Minibinder mutations against a bacterial dipeptidylpeptidase IV N-terminal domain-containing protein

The binder covered a patch of strands and adjoining loops on the target, a bacterial dipeptidylpeptidase IV N-terminal domain-containing protein. This surface mixed nonpolar and aromatic side chains with polar ones. All structures and effects described here were computed, and none was confirmed by experiment.

Target sequence: MGISDKNEIIYLAYDSVVEYESVDYTVIARSNISNPVLSYLLYDLDCKGAKKYLWYDKKEHKIALMDMKKDASSFDPASYRLILNDNFHRQSEKKEGVPLLYQAAYDIFVSADGNSIAVRESLNGNKTLYEGVFVKPSRLNIYPYLS

Starting sequence of the 94-residue minibinder: GVVVDIDIEKFKDEIEEALKFLERLKELLPDVEDIEISRVFEDEDGERYIVFRLRDRGTGKFKELAVALNGDKESFKYMAEFVLDFLREIIRER

The binder's third strand paired with the target through backbone hydrogen bonds, from Ala66 to target Pro99 and Leu101 and from Ala68 to target Leu101. Its second helix lay against target His89, Gln91, Pro99, Leu101 and Tyr102, and its second strand reached target Leu100, Leu123, Asn124 and Asn126. Each mutant was made from the current lead, initially the starting design, and compared with it.

With p.Ala66Leu/p.Phe82Tyr, predicted affinity fell. Binder Ala66 had paired with the target backbone beside target Leu100, while binder Phe82 had rested against target His89 and Leu101. The mutant could not be placed reliably, so its contacts were unknown. Crowding at the paired strand or burial of the new hydroxyl could have been responsible.

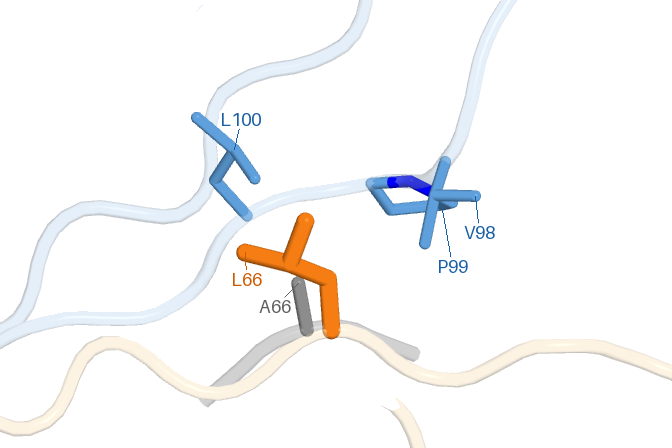
The p.Ala66Leu site, laid onto the earlier pose near target Val98, Pro99 and Leu100, with the old side chain gray, the new one orange and target residues blue. Each close-up shows one of several predicted models, with close polar atoms joined by dashes; the text follows the consensus of the predictions, so the two can differ.

The p.Val83Trp mutant left predicted affinity about the same. Valine, in the binder's second helix, had only grazed target Leu101, and tryptophan made no lasting contact. The larger ring apparently found nothing to fill, and the mutation was set aside.

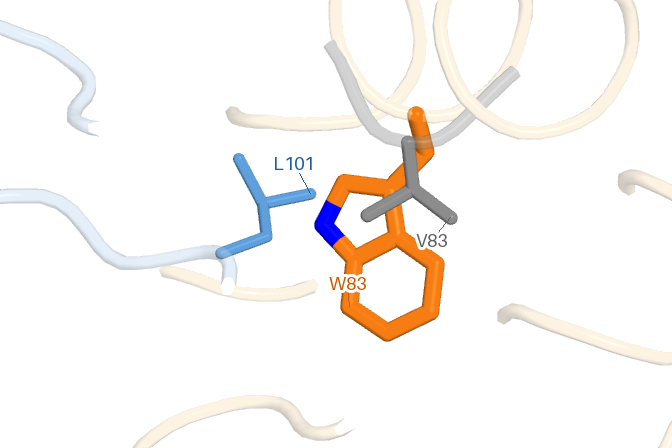
The p.Val83Trp site with target Leu101.

For p.Phe62Tyr/p.Leu65Phe, predicted affinity rose sharply, and this became the current lead. Both mutations lay in the third strand. Residue 62 stayed clear of the target, while Phe65 only brushed target Val98 and Pro99, where leucine had pressed against Pro99 and Leu101. Elsewhere, the backbone of binder Leu69 gained a hydrogen bond to target Asn124, and binder Phe82 reached target Arg90. The binder may have settled differently, but neither mutation could be credited alone.

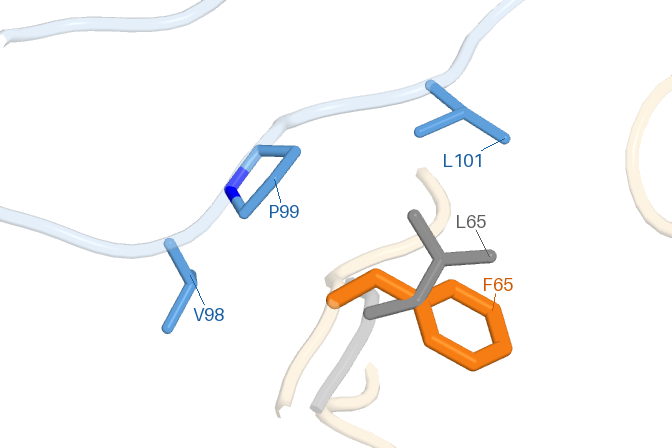
The p.Leu65Phe site with target Val98, Pro99 and Leu101.

The p.Tyr78Ser mutation raised predicted affinity and was carried forward. In the second helix, tyrosine had been in only light contact with target His89. Serine lay lightly against both His89 and Gln103 of the target, and binder Phe41 gained contact with target Leu100. A small hydroxyl side chain plausibly suited these polar neighbours better than a bulky ring.

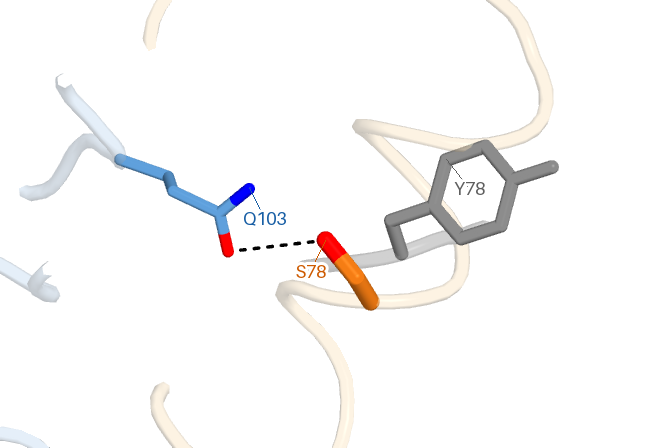
The p.Tyr78Ser site with target Gln103.

Predicted affinity held steady with p.Val67Ala, which was not kept. Either side chain at this third-strand position just skimmed target Leu101, suggesting that it contributed little. Binder Glu47 gained packing against target Asn124 and binder Ser78 a hydrogen bond to target His89, while binder Phe41 left target Leu100.

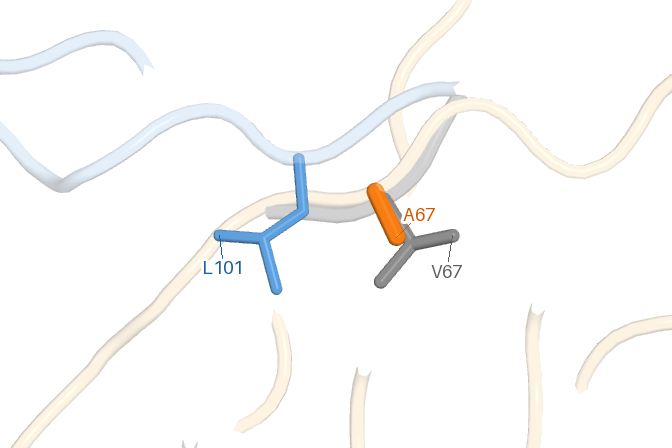
The p.Val67Ala site with target Leu101.

The p.Asn70Phe/p.Phe82Leu mutant lowered predicted affinity. In a binder loop, Phe70 made weaker contact with target Asn124 than asparagine had. Leu82 kept target His89 and Leu101 and added Tyr102, but gave up Arg90 and Gln91, and binder Phe41 lost target Leu100. Either the loss of a polar partner for the target's asparagine or the reduced reach from the helix could have mattered.

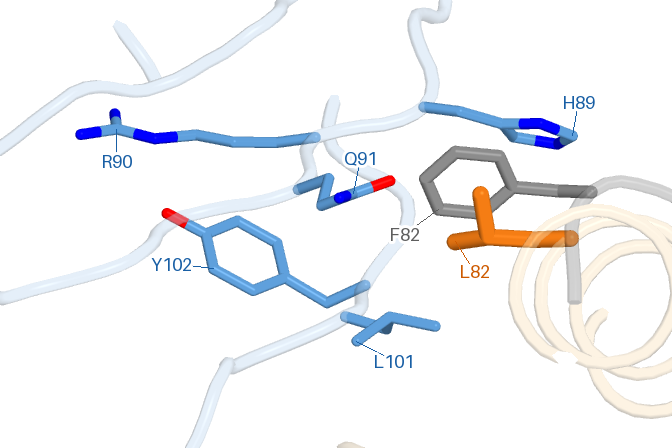
The p.Phe82Leu site with target His89, Arg90, Gln91, Leu101 and Tyr102.

Predicted affinity also fell with p.Phe82Trp. Tryptophan retained phenylalanine's contacts with target His89, Arg90, Gln91 and Leu101 and added Tyr102, so lost contacts did not explain the result. The site may have matched the shape of a phenyl ring, with the larger indole fitting awkwardly despite touching more.

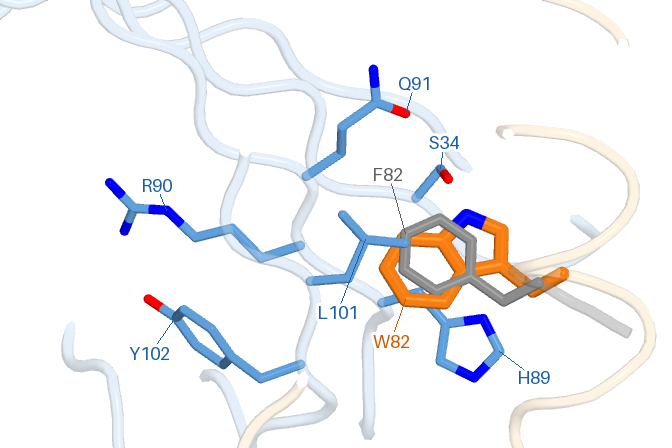
The p.Phe82Trp site with target Ser34, His89, Arg90, Gln91, Leu101 and Tyr102.

The p.Phe65Thr mutation brought a steep fall in predicted affinity. Phenylalanine had sat loosely over target Val98, Pro99 and Leu101, whereas threonine hydrogen-bonded to the Pro99 backbone and met Leu101. Binder Ser78 bonded to target His89 and binder Val83 closed on target Leu101, though binder Phe41 lost target Leu100. These mostly added contacts did not account for the fall. Hydrophobic bulk at position 65 may have covered this nonpolar stretch or supported the binder's own fold.

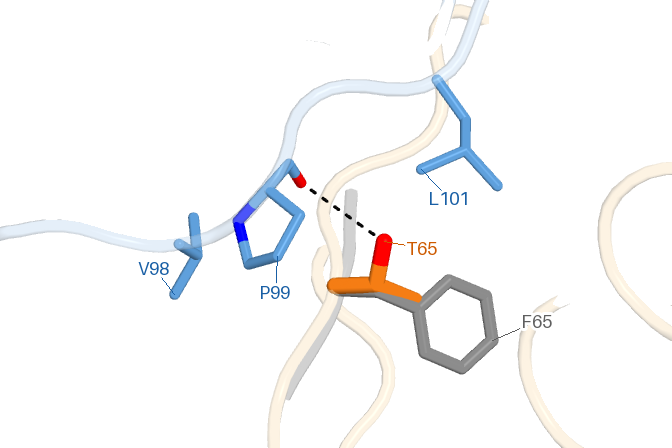
The p.Phe65Thr site with target Val98, Pro99 and Leu101.

With p.Ala66Tyr/p.Ser78Tyr, predicted affinity dropped a long way. Tyr66 preserved the backbone pairing and added contact with target Val98 and Leu100, while Tyr78 grazed target His89 and no longer reached Gln103. The binder's Gly71 backbone bonded to target Asn124, but binder Phe41 lost target Leu100 and binder Met79 lost target Gln103. Undoing the favorable serine probably explained part of the fall, leaving the share due to Tyr66 uncertain.

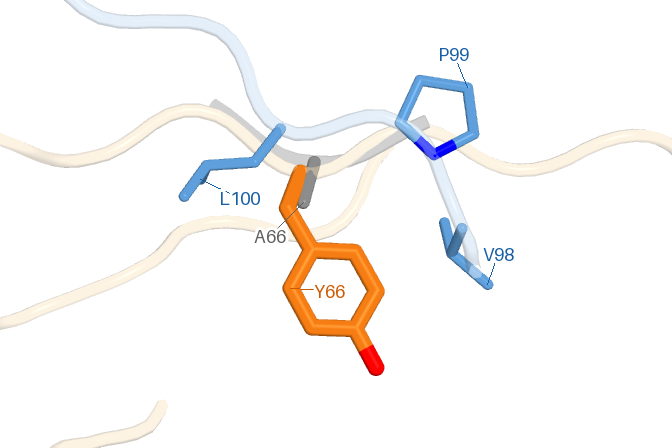
The p.Ala66Tyr site with target Val98, Pro99 and Leu100.

For p.Ala66Phe/p.Gly71Tyr/p.Phe82Gln, predicted affinity fell heavily. No dependable binding arrangement emerged, so the new contacts could not be read. The mutations put bulk on the binder's paired strand, replaced a flexible loop glycine that had no regular target contact, and swapped the ring covering target His89, Arg90, Gln91 and Leu101 for a polar amide. Any of them could have contributed.

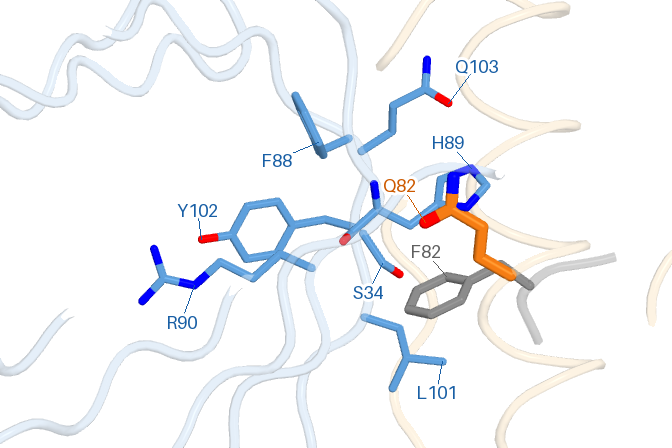
The p.Phe82Gln site, laid onto the earlier pose near target Ser34, Phe88, His89, Arg90, Leu101, Tyr102 and Gln103.

Predicted affinity rose with p.Tyr49Trp, which joined the current lead. From the second strand, tyrosine had rested on target Leu100, and tryptophan spanned both Leu100 and Tyr102. The broader ring seemed to suit this hydrophobic and aromatic pair, even though binder Phe41 lost its own contact with target Leu100.

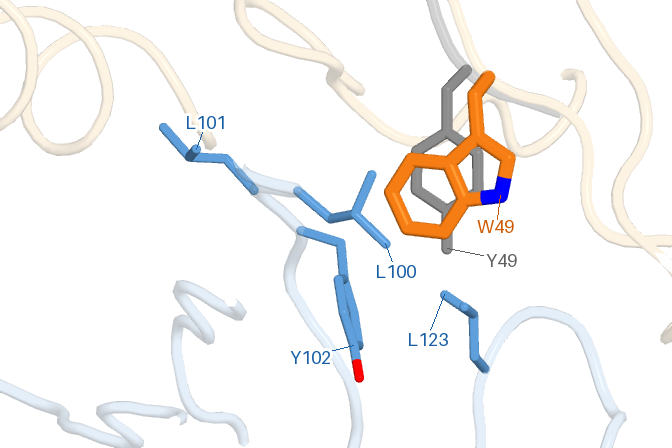
The p.Tyr49Trp site with target Leu100, Leu101, Tyr102 and Leu123.

The p.Lys73Glu mutation increased predicted affinity and was retained. Neither residue at this second-helix position consistently touched the target. Elsewhere, binder Glu47, Phe65 and Ser78 gained contacts with target Asn124, Pro99 and His89, respectively, while binder Leu69 lost its bond to target Asn124. The charge reversal may have acted indirectly, perhaps because glutamate favors the start of a helix.

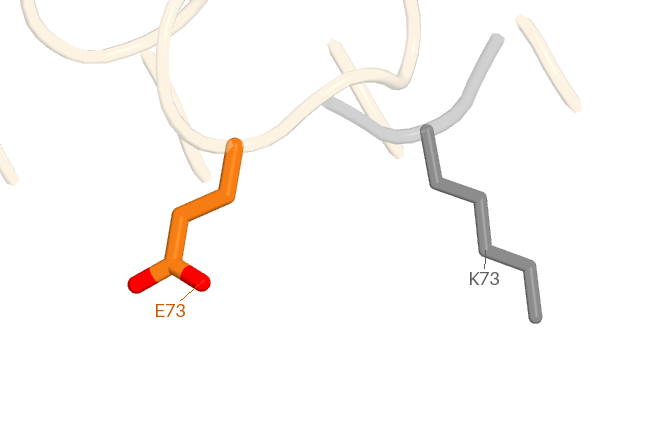
The p.Lys73Glu site, with the old binder laid onto the new pose and no target residue close enough to draw.

With p.Phe11Leu, predicted affinity declined. This residue in the binder's first helix stayed off the target in both forms, so interface contacts offered no explanation. The smaller side chain may have loosened the binder's internal packing.

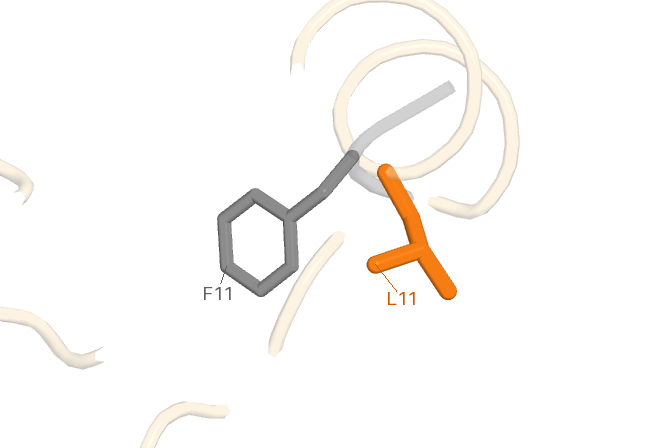
The p.Phe11Leu site, with no target residue close enough to draw.

The p.Glu47Asn mutant showed little change in predicted affinity and was not adopted. Glutamate, on the second strand, had lain against target Leu123 and Asn124 and hydrogen-bonded to Asn124 and Asn126. Asparagine kept the Leu123 contact and the Asn126 bond, and binder Ser75 gained a bond to target Gln103. A negative charge at position 47 therefore appeared dispensable.

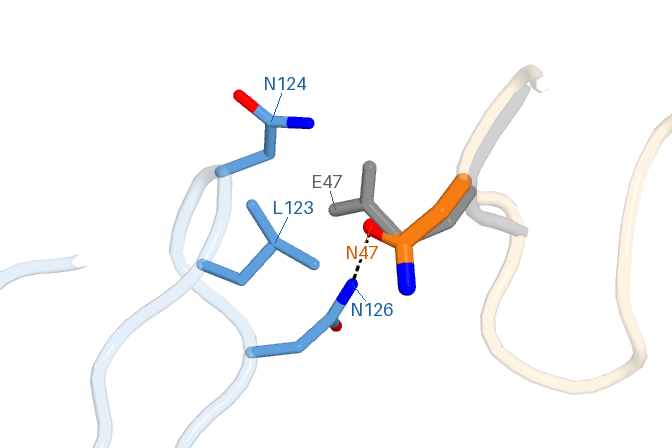
The p.Glu47Asn site with target Leu123, Asn124 and Asn126.

For p.Ala18Gly/p.Glu64Asp/p.Ala68Leu, predicted affinity rose, and all were carried forward. Residue 18, in the first helix, remained away from the target, and Asp64 kept glutamate's contact with target Val98. Leu68 preserved the backbone bond to target Leu101 and extended to target Tyr102 and Leu123, while binder Glu47 lost contact with Leu123. The added nonpolar packing was a plausible cause, although it was never tested alone.

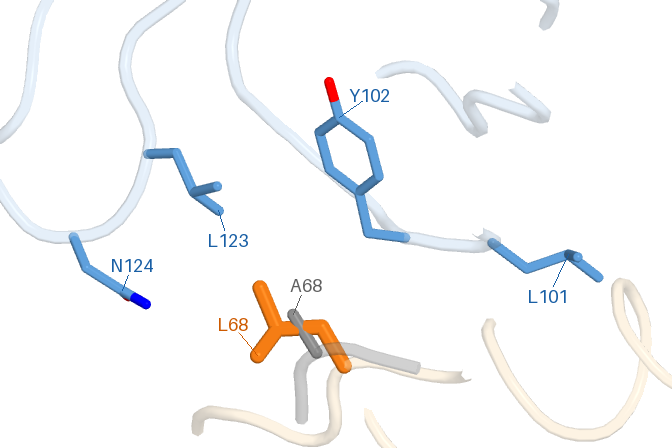
The p.Ala68Leu site with target Leu101, Tyr102, Leu123 and Asn124.

The p.Glu47Arg/p.Ser75Ala/p.Val83Leu mutant sent predicted affinity far down. Arg47 lay against target Leu123 but lost glutamate's hydrogen bond and packing with Asn124. In the helix, Ala75 gave up serine's light contact with target Gln103, which binder Met79 also lost, while Leu83 grazed target Leu101 as valine had. Weakened polar contacts may have been to blame, but the mutations were not separated.

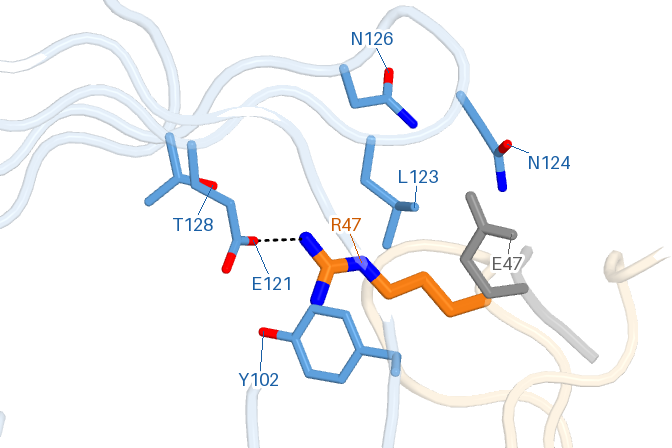
The p.Glu47Arg site with target Tyr102, Glu121, Leu123, Asn124, Asn126 and Thr128.

The best design overall carried p.Ala18Gly/p.Tyr49Trp/p.Phe62Tyr/p.Glu64Asp/p.Leu65Phe/p.Ala68Leu/p.Lys73Glu/p.Tyr78Ser. Its predicted affinity was far above that of the starting design, and its interface was modelled with confidence.

Final sequence: GVVVDIDIEKFKDEIEEGLKFLERLKELLPDVEDIEISRVFEDEDGERWIVFRLRDRGTGKYKDFAVLLNGDEESFKSMAEFVLDFLREIIRER

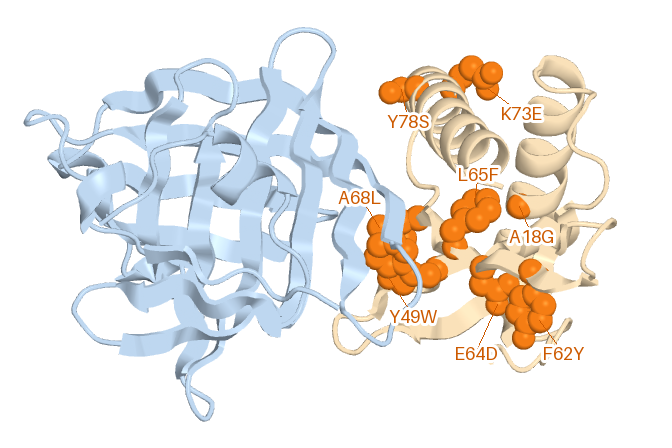
The whole final complex, with the target pale blue, the binder pale orange and side chains that differ from the start as orange spheres.

The predictions favored a binder strand paired with target Pro99 and Leu101 through the backbone of positions 66 and 68, with hydrophobic side chains around it. These were Trp49 over target Leu100 and Tyr102, Phe65 beside target Pro99 and, less certainly, Leu68 against target Tyr102 and Leu123. From the helix, binder Phe82 covered target His89, Arg90, Gln91 and Leu101, flanked by binder Met79 and Phe86, which were never varied. At the polar margins, the predictions favored a small serine at 78 for target His89 and Gln103, and glutamate or asparagine at 47 near the target's asparagines. Binder Asn70 also hydrogen-bonded to target Asn124. Away from the target, Phe11 and Glu73 were preferred.

The predictions argued against threonine at binder position 65, tyrosine at 78 and tryptophan at 82. Other replacements of Phe82, bulky residues at 66 and arginine at 47 fared poorly too, though only in combination with other mutations. Extra contacts alone were an unreliable guide to predicted affinity, which seemed to depend more on matching each side chain's size and polarity to its site.